# Edit by edit: a minibinder against methionine synthase

The most distinctive residue at this site was a loop histidine, the one that normally coordinates the cobalt of cobalamin in the target, methionine synthase from Bacillota. The binder was a helical minibinder of 78 residues. Every structure and binding outcome here was computed rather than measured.

Target sequence: MLTDTLSKAMAELEEEQVLAQVKERLGGGVAPLEIVKTLQEGMVEVGNRFQSGEYFLSELIMAGEIMKGAMDILEPHLGGESGEHKGTIVIGTVKGDIHDLGKNIVIMLLKGAGYKVVDLGVDVPKEKFVEALQETKAPLVGMSVLLTSCQEAMKETIEAIRGAGLDTRVVIGGNYIDETVKNYVGADYYATTATDGVKVAAEVFGA

Starting binder: SSPEEIAAEIAQLEELLVQVGDNFALIADLANKLRAENRSGEITDRVLAGALRFLGDQHAALVRRRAARRARIRELRQ

The two are predicted to dock like this:
Amino acid sequence: MLTDTLSKAMAELEEEQVLAQVKERLGGGVAPLEIVKTLQEGMVEVGNRFQSGEYFLSELIMAGEIMKGAMDILEPHLGGESGEHKGTIVIGTVKGDIHDLGKNIVIMLLKGAGYKVVDLGVDVPKEKFVEALQETKAPLVGMSVLLTSCQEAMKETIEAIRGAGLDTRVVIGGNYIDETVKNYVGADYYATTATDGVKVAAEVFGA
Amino acid sequence: SSPEEIAAEIAQLEELLVQVGDNFALIADLANKLRAENRSGEITDRVLAGALRFLGDQHAALVRRRAARRARIRELRQ
């Protein structure tokens, strides 16, 4: 149950009210990180409403847009960094594939839920995944794929991650992804919806 | 680069342009679904506007991706 008016406004997708309250609280000396946490409580309720069928994908997209606007206001006041986050996730679309609408929706939801996301883009060679994971030490990597013809590139990428000695957990996503594909390519998880991806992140990071 | 390497790169870029077209179609399909949901009352005007703003950003990025790939093909054909 939400009791804070900012978290309620966020859950109700009241963009003008959210942005006004963020500015008001910031100007009133409320710690920026405290404001972020209150916004995230609203985002949890958005996720709950999506799971119950009250909200659809459109509400999730709108929530992400509101959170982006709020973070644009807050980020300069977080000490020159993005502030605290729940953990870092690397995401990209595998080599040969440039479909990214679903990936970008998932990225938006993960950022709204409080994760730091390093987006490698599309058509990402396996070496770029390995390099990013070595640099970030991210506990979770997401691979998006829409073309079934890119399944081998995904398998090769996961093999390269394992071969580099990285114990990063791997989640794969896309319209054709299932348990069989997960097992074939050697991934740890698969996600068939945007919220499945957020649930995997919560599991990996212990939330 | 050899003529064979140039031809292979052009072929790869042309295949990626097909995928760019697929991405435009996916954006258009989602936008149409959102407009239909708004007309039926399932989502508010406010929610529609925010979601369409996101899709507009995705569309603009695709326009840039398409232009860059077309420019590279022209460069390779000189």

Each step edited the template, meaning the best design up to that point.

## Step 1: L16F

Leu16, on the binder's first helix, rested against the target's Ile98. L16F on the target: a large predicted improvement, so it entered the template. Phe16 kept Ile98 and also reached the target's Gly96 and Asp123, suggesting that the broad ring covered more of this loop surface.

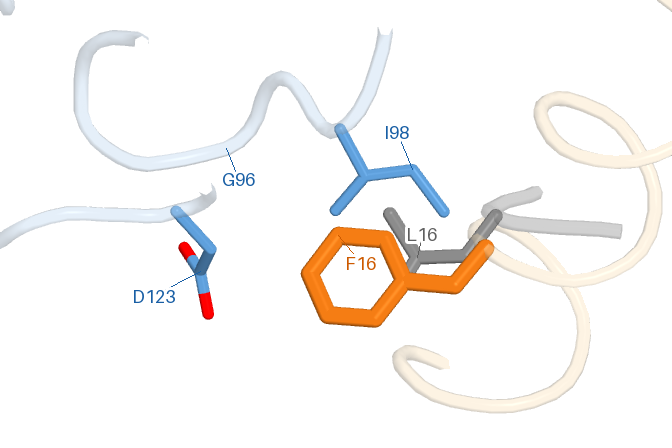
L16F beside Gly96, Ile98 and Asp123, with the old side chain gray, the new one orange and target residues blue. Only one of the repeated predictions is pictured each time, with dashes for its possible hydrogen bonds; the text goes by what most predictions agree on, which may be fewer bonds.

## Step 2: L62Q

Leu62, on the binder's second helix, had no consistent partner on the target. My guess from the predictions was that L62Q strengthened binding, and it was carried forward. Gln62 hydrogen-bonded to the target's Asp100, while the binder's Arg65 gained contact with Ile98 nearby. An amide probably suited that carboxylate better than a hydrocarbon did.

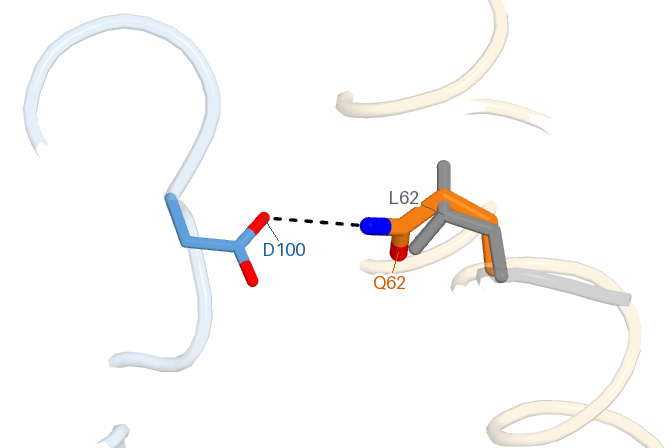
L62Q with the target's Asp100.

## Step 3: A51L

The binder's Ala51, on helix 2, sat against the target's Ile61. The predicted verdict on A51L was sharply reduced binding, so alanine stayed. Leu51 still met Ile61, but the binder's Ile43 and Val47 left target Ser58, and its Arg46 traded a backbone hydrogen bond at target Leu13 for a salt bridge to Glu15. The extra bulk may have pried the neighboring surfaces apart.

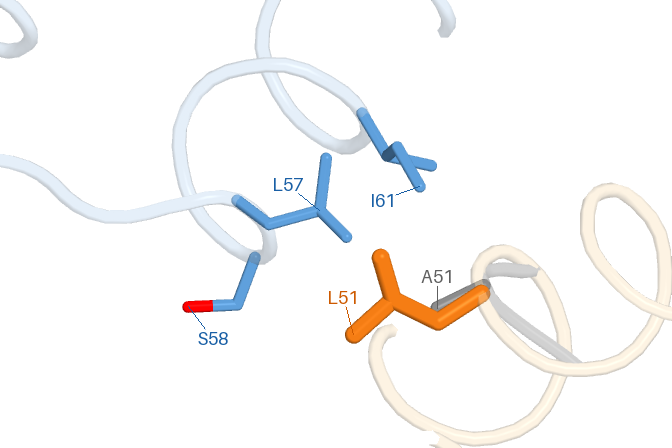
A51L near the target's Leu57, Ser58 and Ile61, with the old binder superimposed on the new pose.

## Step 4: F54I

Phe54, on binder helix 2, nestled among the target's Ile61, Glu65, Asn104, Ile105 and Met108. Here F54I lowered predicted binding a great deal and was dropped. Ile54 reached only Ile61 and Glu65, and the binder moved, separating its Ile27 from target Leu101 and its Asp57 from target Lys68. A shorter, branched side chain apparently could not span this largely hydrophobic patch.

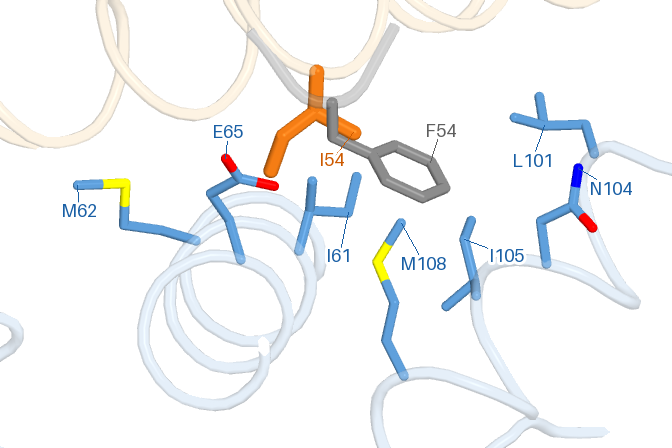
F54I among the target's Ile61, Met62, Glu65, Leu101, Asn104, Ile105 and Met108.

## Step 5: R53M

Next door, the binder's Arg53 formed salt bridges with the target's Glu15 and Glu65. R53M on the target: a severe predicted impairment, leaving the template unchanged. Met53 found no lasting contact, the pose shifted, and the binder's Asn23, Arg46 and Val47 lost interactions. The likely cause was the missing positive charge opposite an acidic surface.

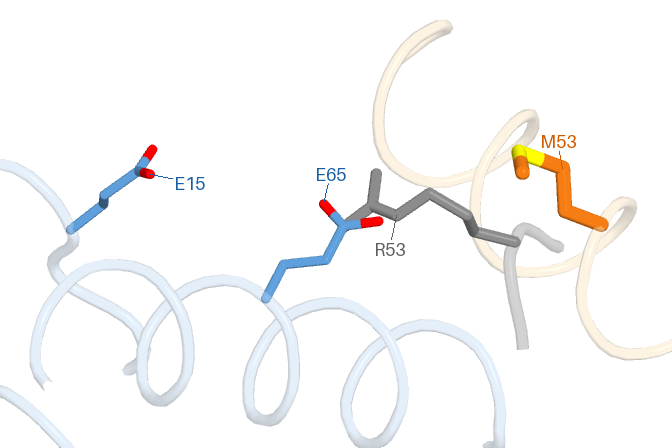
R53M with the target's Glu15 and Glu65.

## Step 6: R53K

The same arginine, paired with target Glu15 and Glu65, next became lysine. My guess from the modelling was that R53K left binding about unchanged, and the template kept arginine. Lys53 bridged only to Glu65, which suggested that a positive charge there mattered more than reaching Glu15.

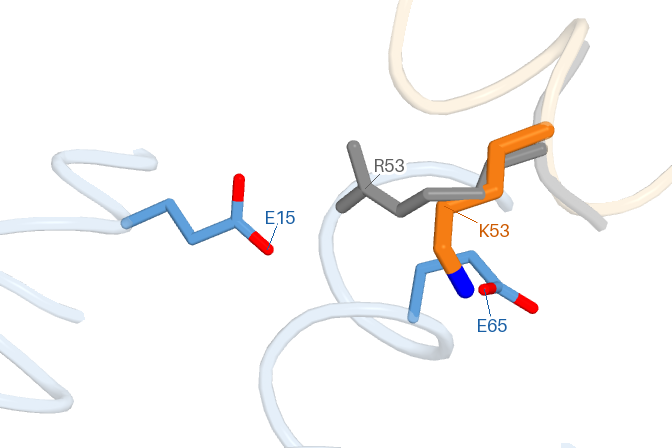
R53K with the target's Glu15 and Glu65.

## Step 7: Q58R

Gln58, on binder helix 2, lay against the target's Asn104 and hydrogen-bonded to it. The computed verdict on Q58R was much weaker binding, so it was set aside. Arg58 paired with target Asp100 instead, while the binder's Asn23 and Asp57 lost their packing on His99 and bridge to Lys68, respectively. The new salt bridge seemingly could not replace a well-fitted amide.

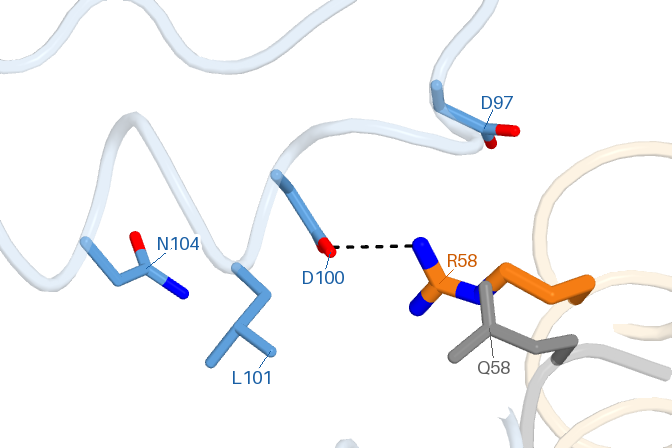
Q58R near the target's Asp97, Asp100, Leu101 and Asn104.

## Step 8: N23T

Asn23, on binder helix 1, hydrogen-bonded to the backbone of target Ile98 and leaned on His99. Here N23T lowered predicted binding steeply and was discarded. The variant could not be placed reliably, so its contacts were unknown. Threonine may have been too short to reach that backbone.

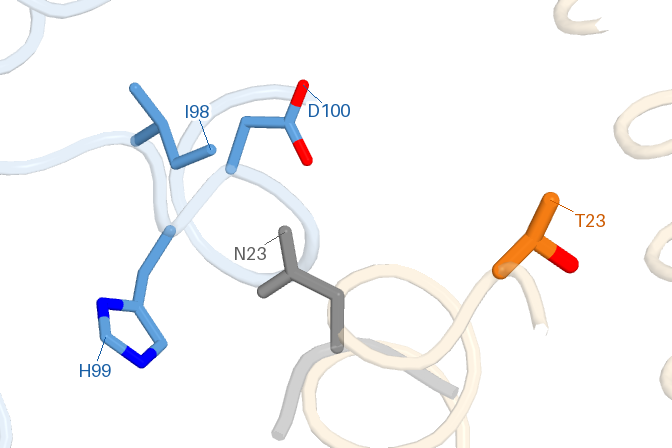
N23T overlaid on the earlier design's pose, near the target's Ile98, His99 and Asp100.

## Step 9: R69I

Arg69, far along binder helix 2, only grazed the target's Ile98. R69I on the target: a predicted improvement, which joined L16F+L62Q in the template. Ile69 touched Ile98 just as lightly, and the binder's Arg65 stopped packing there, so the contacts did not explain the gain.

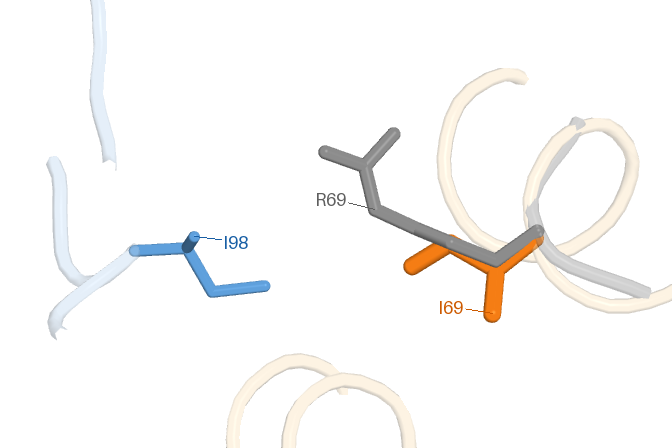
R69I with the target's Ile98.

## Step 10: R53F

In the new template, Arg53 still bridged the target's Glu15 and Glu65. My reading of the prediction was that R53F weakened binding, and arginine remained. Phe53 merely brushed Glu65, although the binder's Val47 picked up target Met62. As with methionine, a neutral side chain probably could not make up for the lost charge pairing.

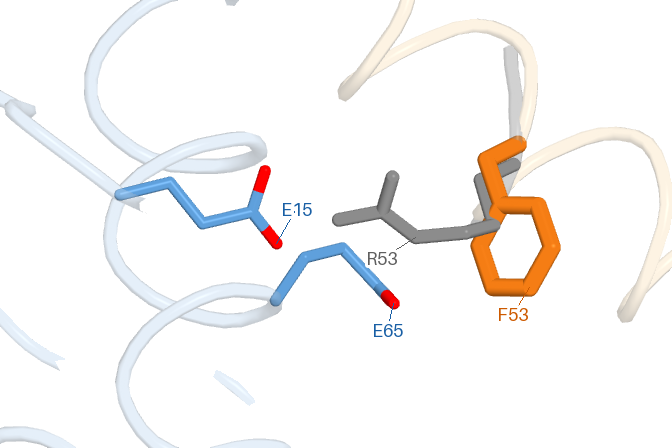
R53F with the target's Glu15 and Glu65.

## Step 11: L26N

Leu26, on binder helix 1, skimmed the target's His99, Leu101 and Leu146. The predicted verdict on L26N was essentially unchanged binding, and it was not adopted. Asn26 made the same faint contacts, while the binder's Leu34 settled on target Ser58 and its Asn23 eased off His99. Position 26 seemed too loosely engaged for this polarity change to matter.

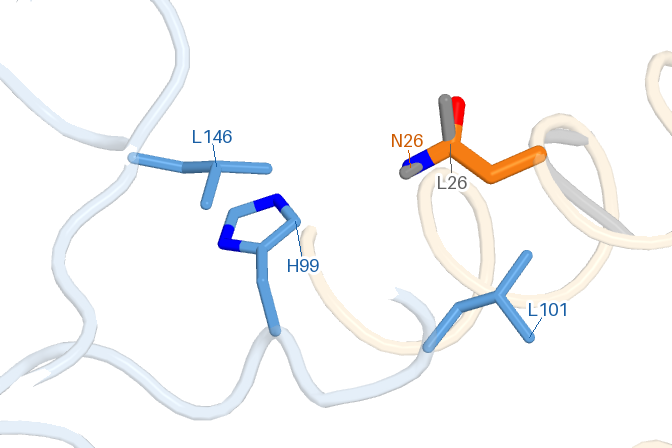
L26N near the target's His99, Leu101 and Leu146.

## Step 12: R65E

Arg65, on binder helix 2, formed a salt bridge with target Asp100 and a hydrogen bond to the Ile98 backbone. Here R65E lowered modelled binding, so the template stood. Glu65 held no stable contact with the target, presumably because its carboxylate repelled Asp100 and could not donate the hydrogen bond.

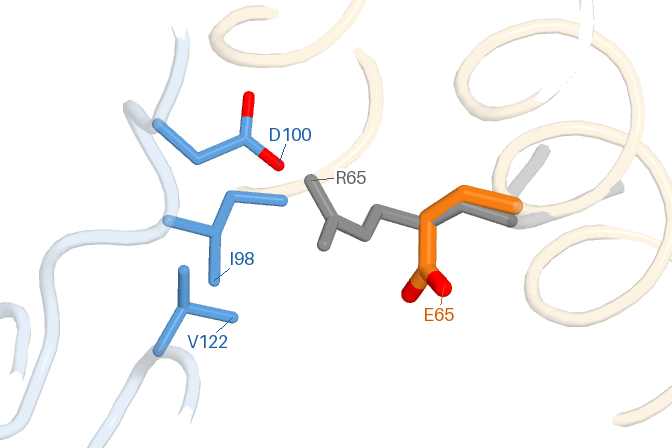
R65E near the target's Ile98, Asp100 and Val122.

## Step 13: L34G

Leu34, on binder helix 1, made only glancing contact with target Ser58. L34G on the target: a predicted wash, so leucine stayed. Gly34 remained marginally in touch with Ser58, while the binder's Leu30 met target Leu57 and its Glu37 and Glu42 met target Phe56. Those gains may have offset glycine's usual cost to a helix.

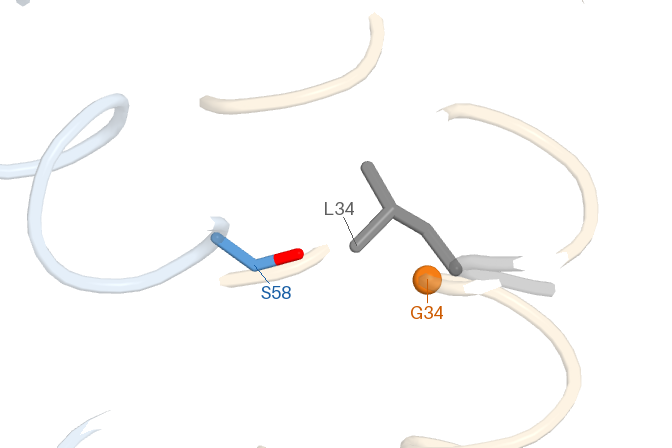
L34G with the target's Ser58.

## Step 14: A51L

The binder's Ala51, still against target Ile61, became leucine again, now with R69I present. My guess from the computed result was that A51L weakened binding, plainly though less drastically than before, and it was left out. Leu51 kept Ile61, but the binder's Ile43 lost target Ser58 and its Val47 lost Glu59. Binder Arg46 gave up the target's Glu12 backbone and engaged Glu15. Crowding again looked the likely cause.

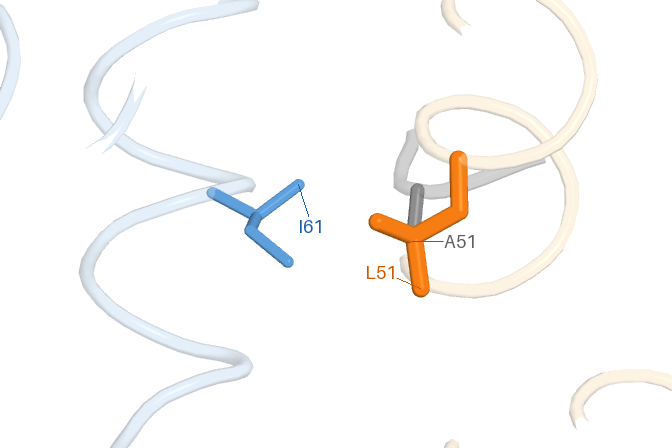
A51L with the target's Ile61.

## Step 15: D57A

Asp57, on binder helix 2, bridged to target Lys68 but also lay near the like-charged Glu65. The predicted verdict on D57A was roughly unchanged binding, and the template kept aspartate. Ala57 had no regular target contact, so the lost attraction and relieved repulsion may have cancelled.

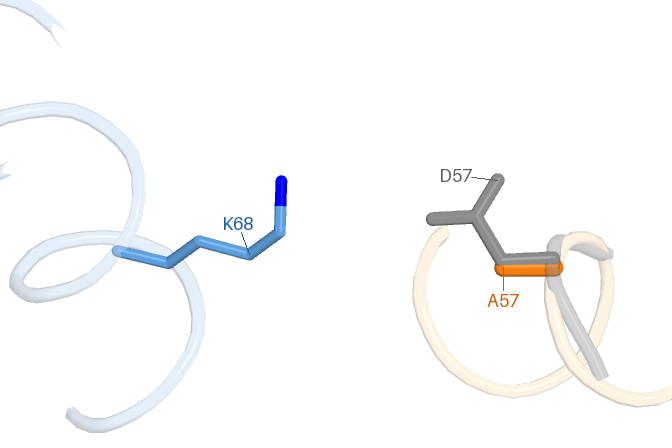
D57A with the target's Lys68.

## What this target wanted

The best design was L16F+L62Q+R69I, predicted to bind far better than the start, with a confidently modelled interface.

Final sequence: SSPEEIAAEIAQLEEFLVQVGDNFALIADLANKLRAENRSGEITDRVLAGALRFLGDQHAAQVRRRAAIRARIRELRQ

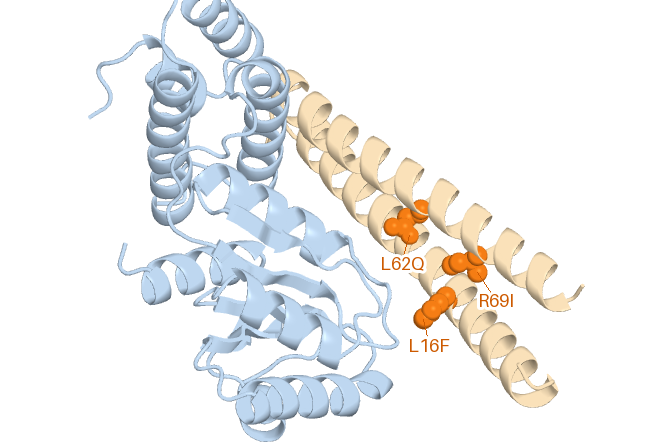
The final complex, with the target pale blue, the binder pale orange and side chains differing from the start as orange spheres.

Around the target's histidine loop, the predictions favored a broad aromatic at binder position 16 and well-placed hydrogen-bonding side chains: Asn23 for the Ile98 backbone, and Gln62 and Arg65 for Asp100. The binder's Gln19 and Asp22 also bonded to this loop but were never varied. Isoleucine was preferred to arginine at 69, for unclear reasons.

Along the target's helices, the predictions favored a small residue at binder position 51, a positive charge at 53, phenylalanine at 54 and glutamine at 58. They argued against bulk at 51, neutral hydrophobics at 53, a smaller branched residue at 54, arginine at 58, threonine at 23 and an acid at 65. Positions 26, 34 and 57 tolerated the edits tried.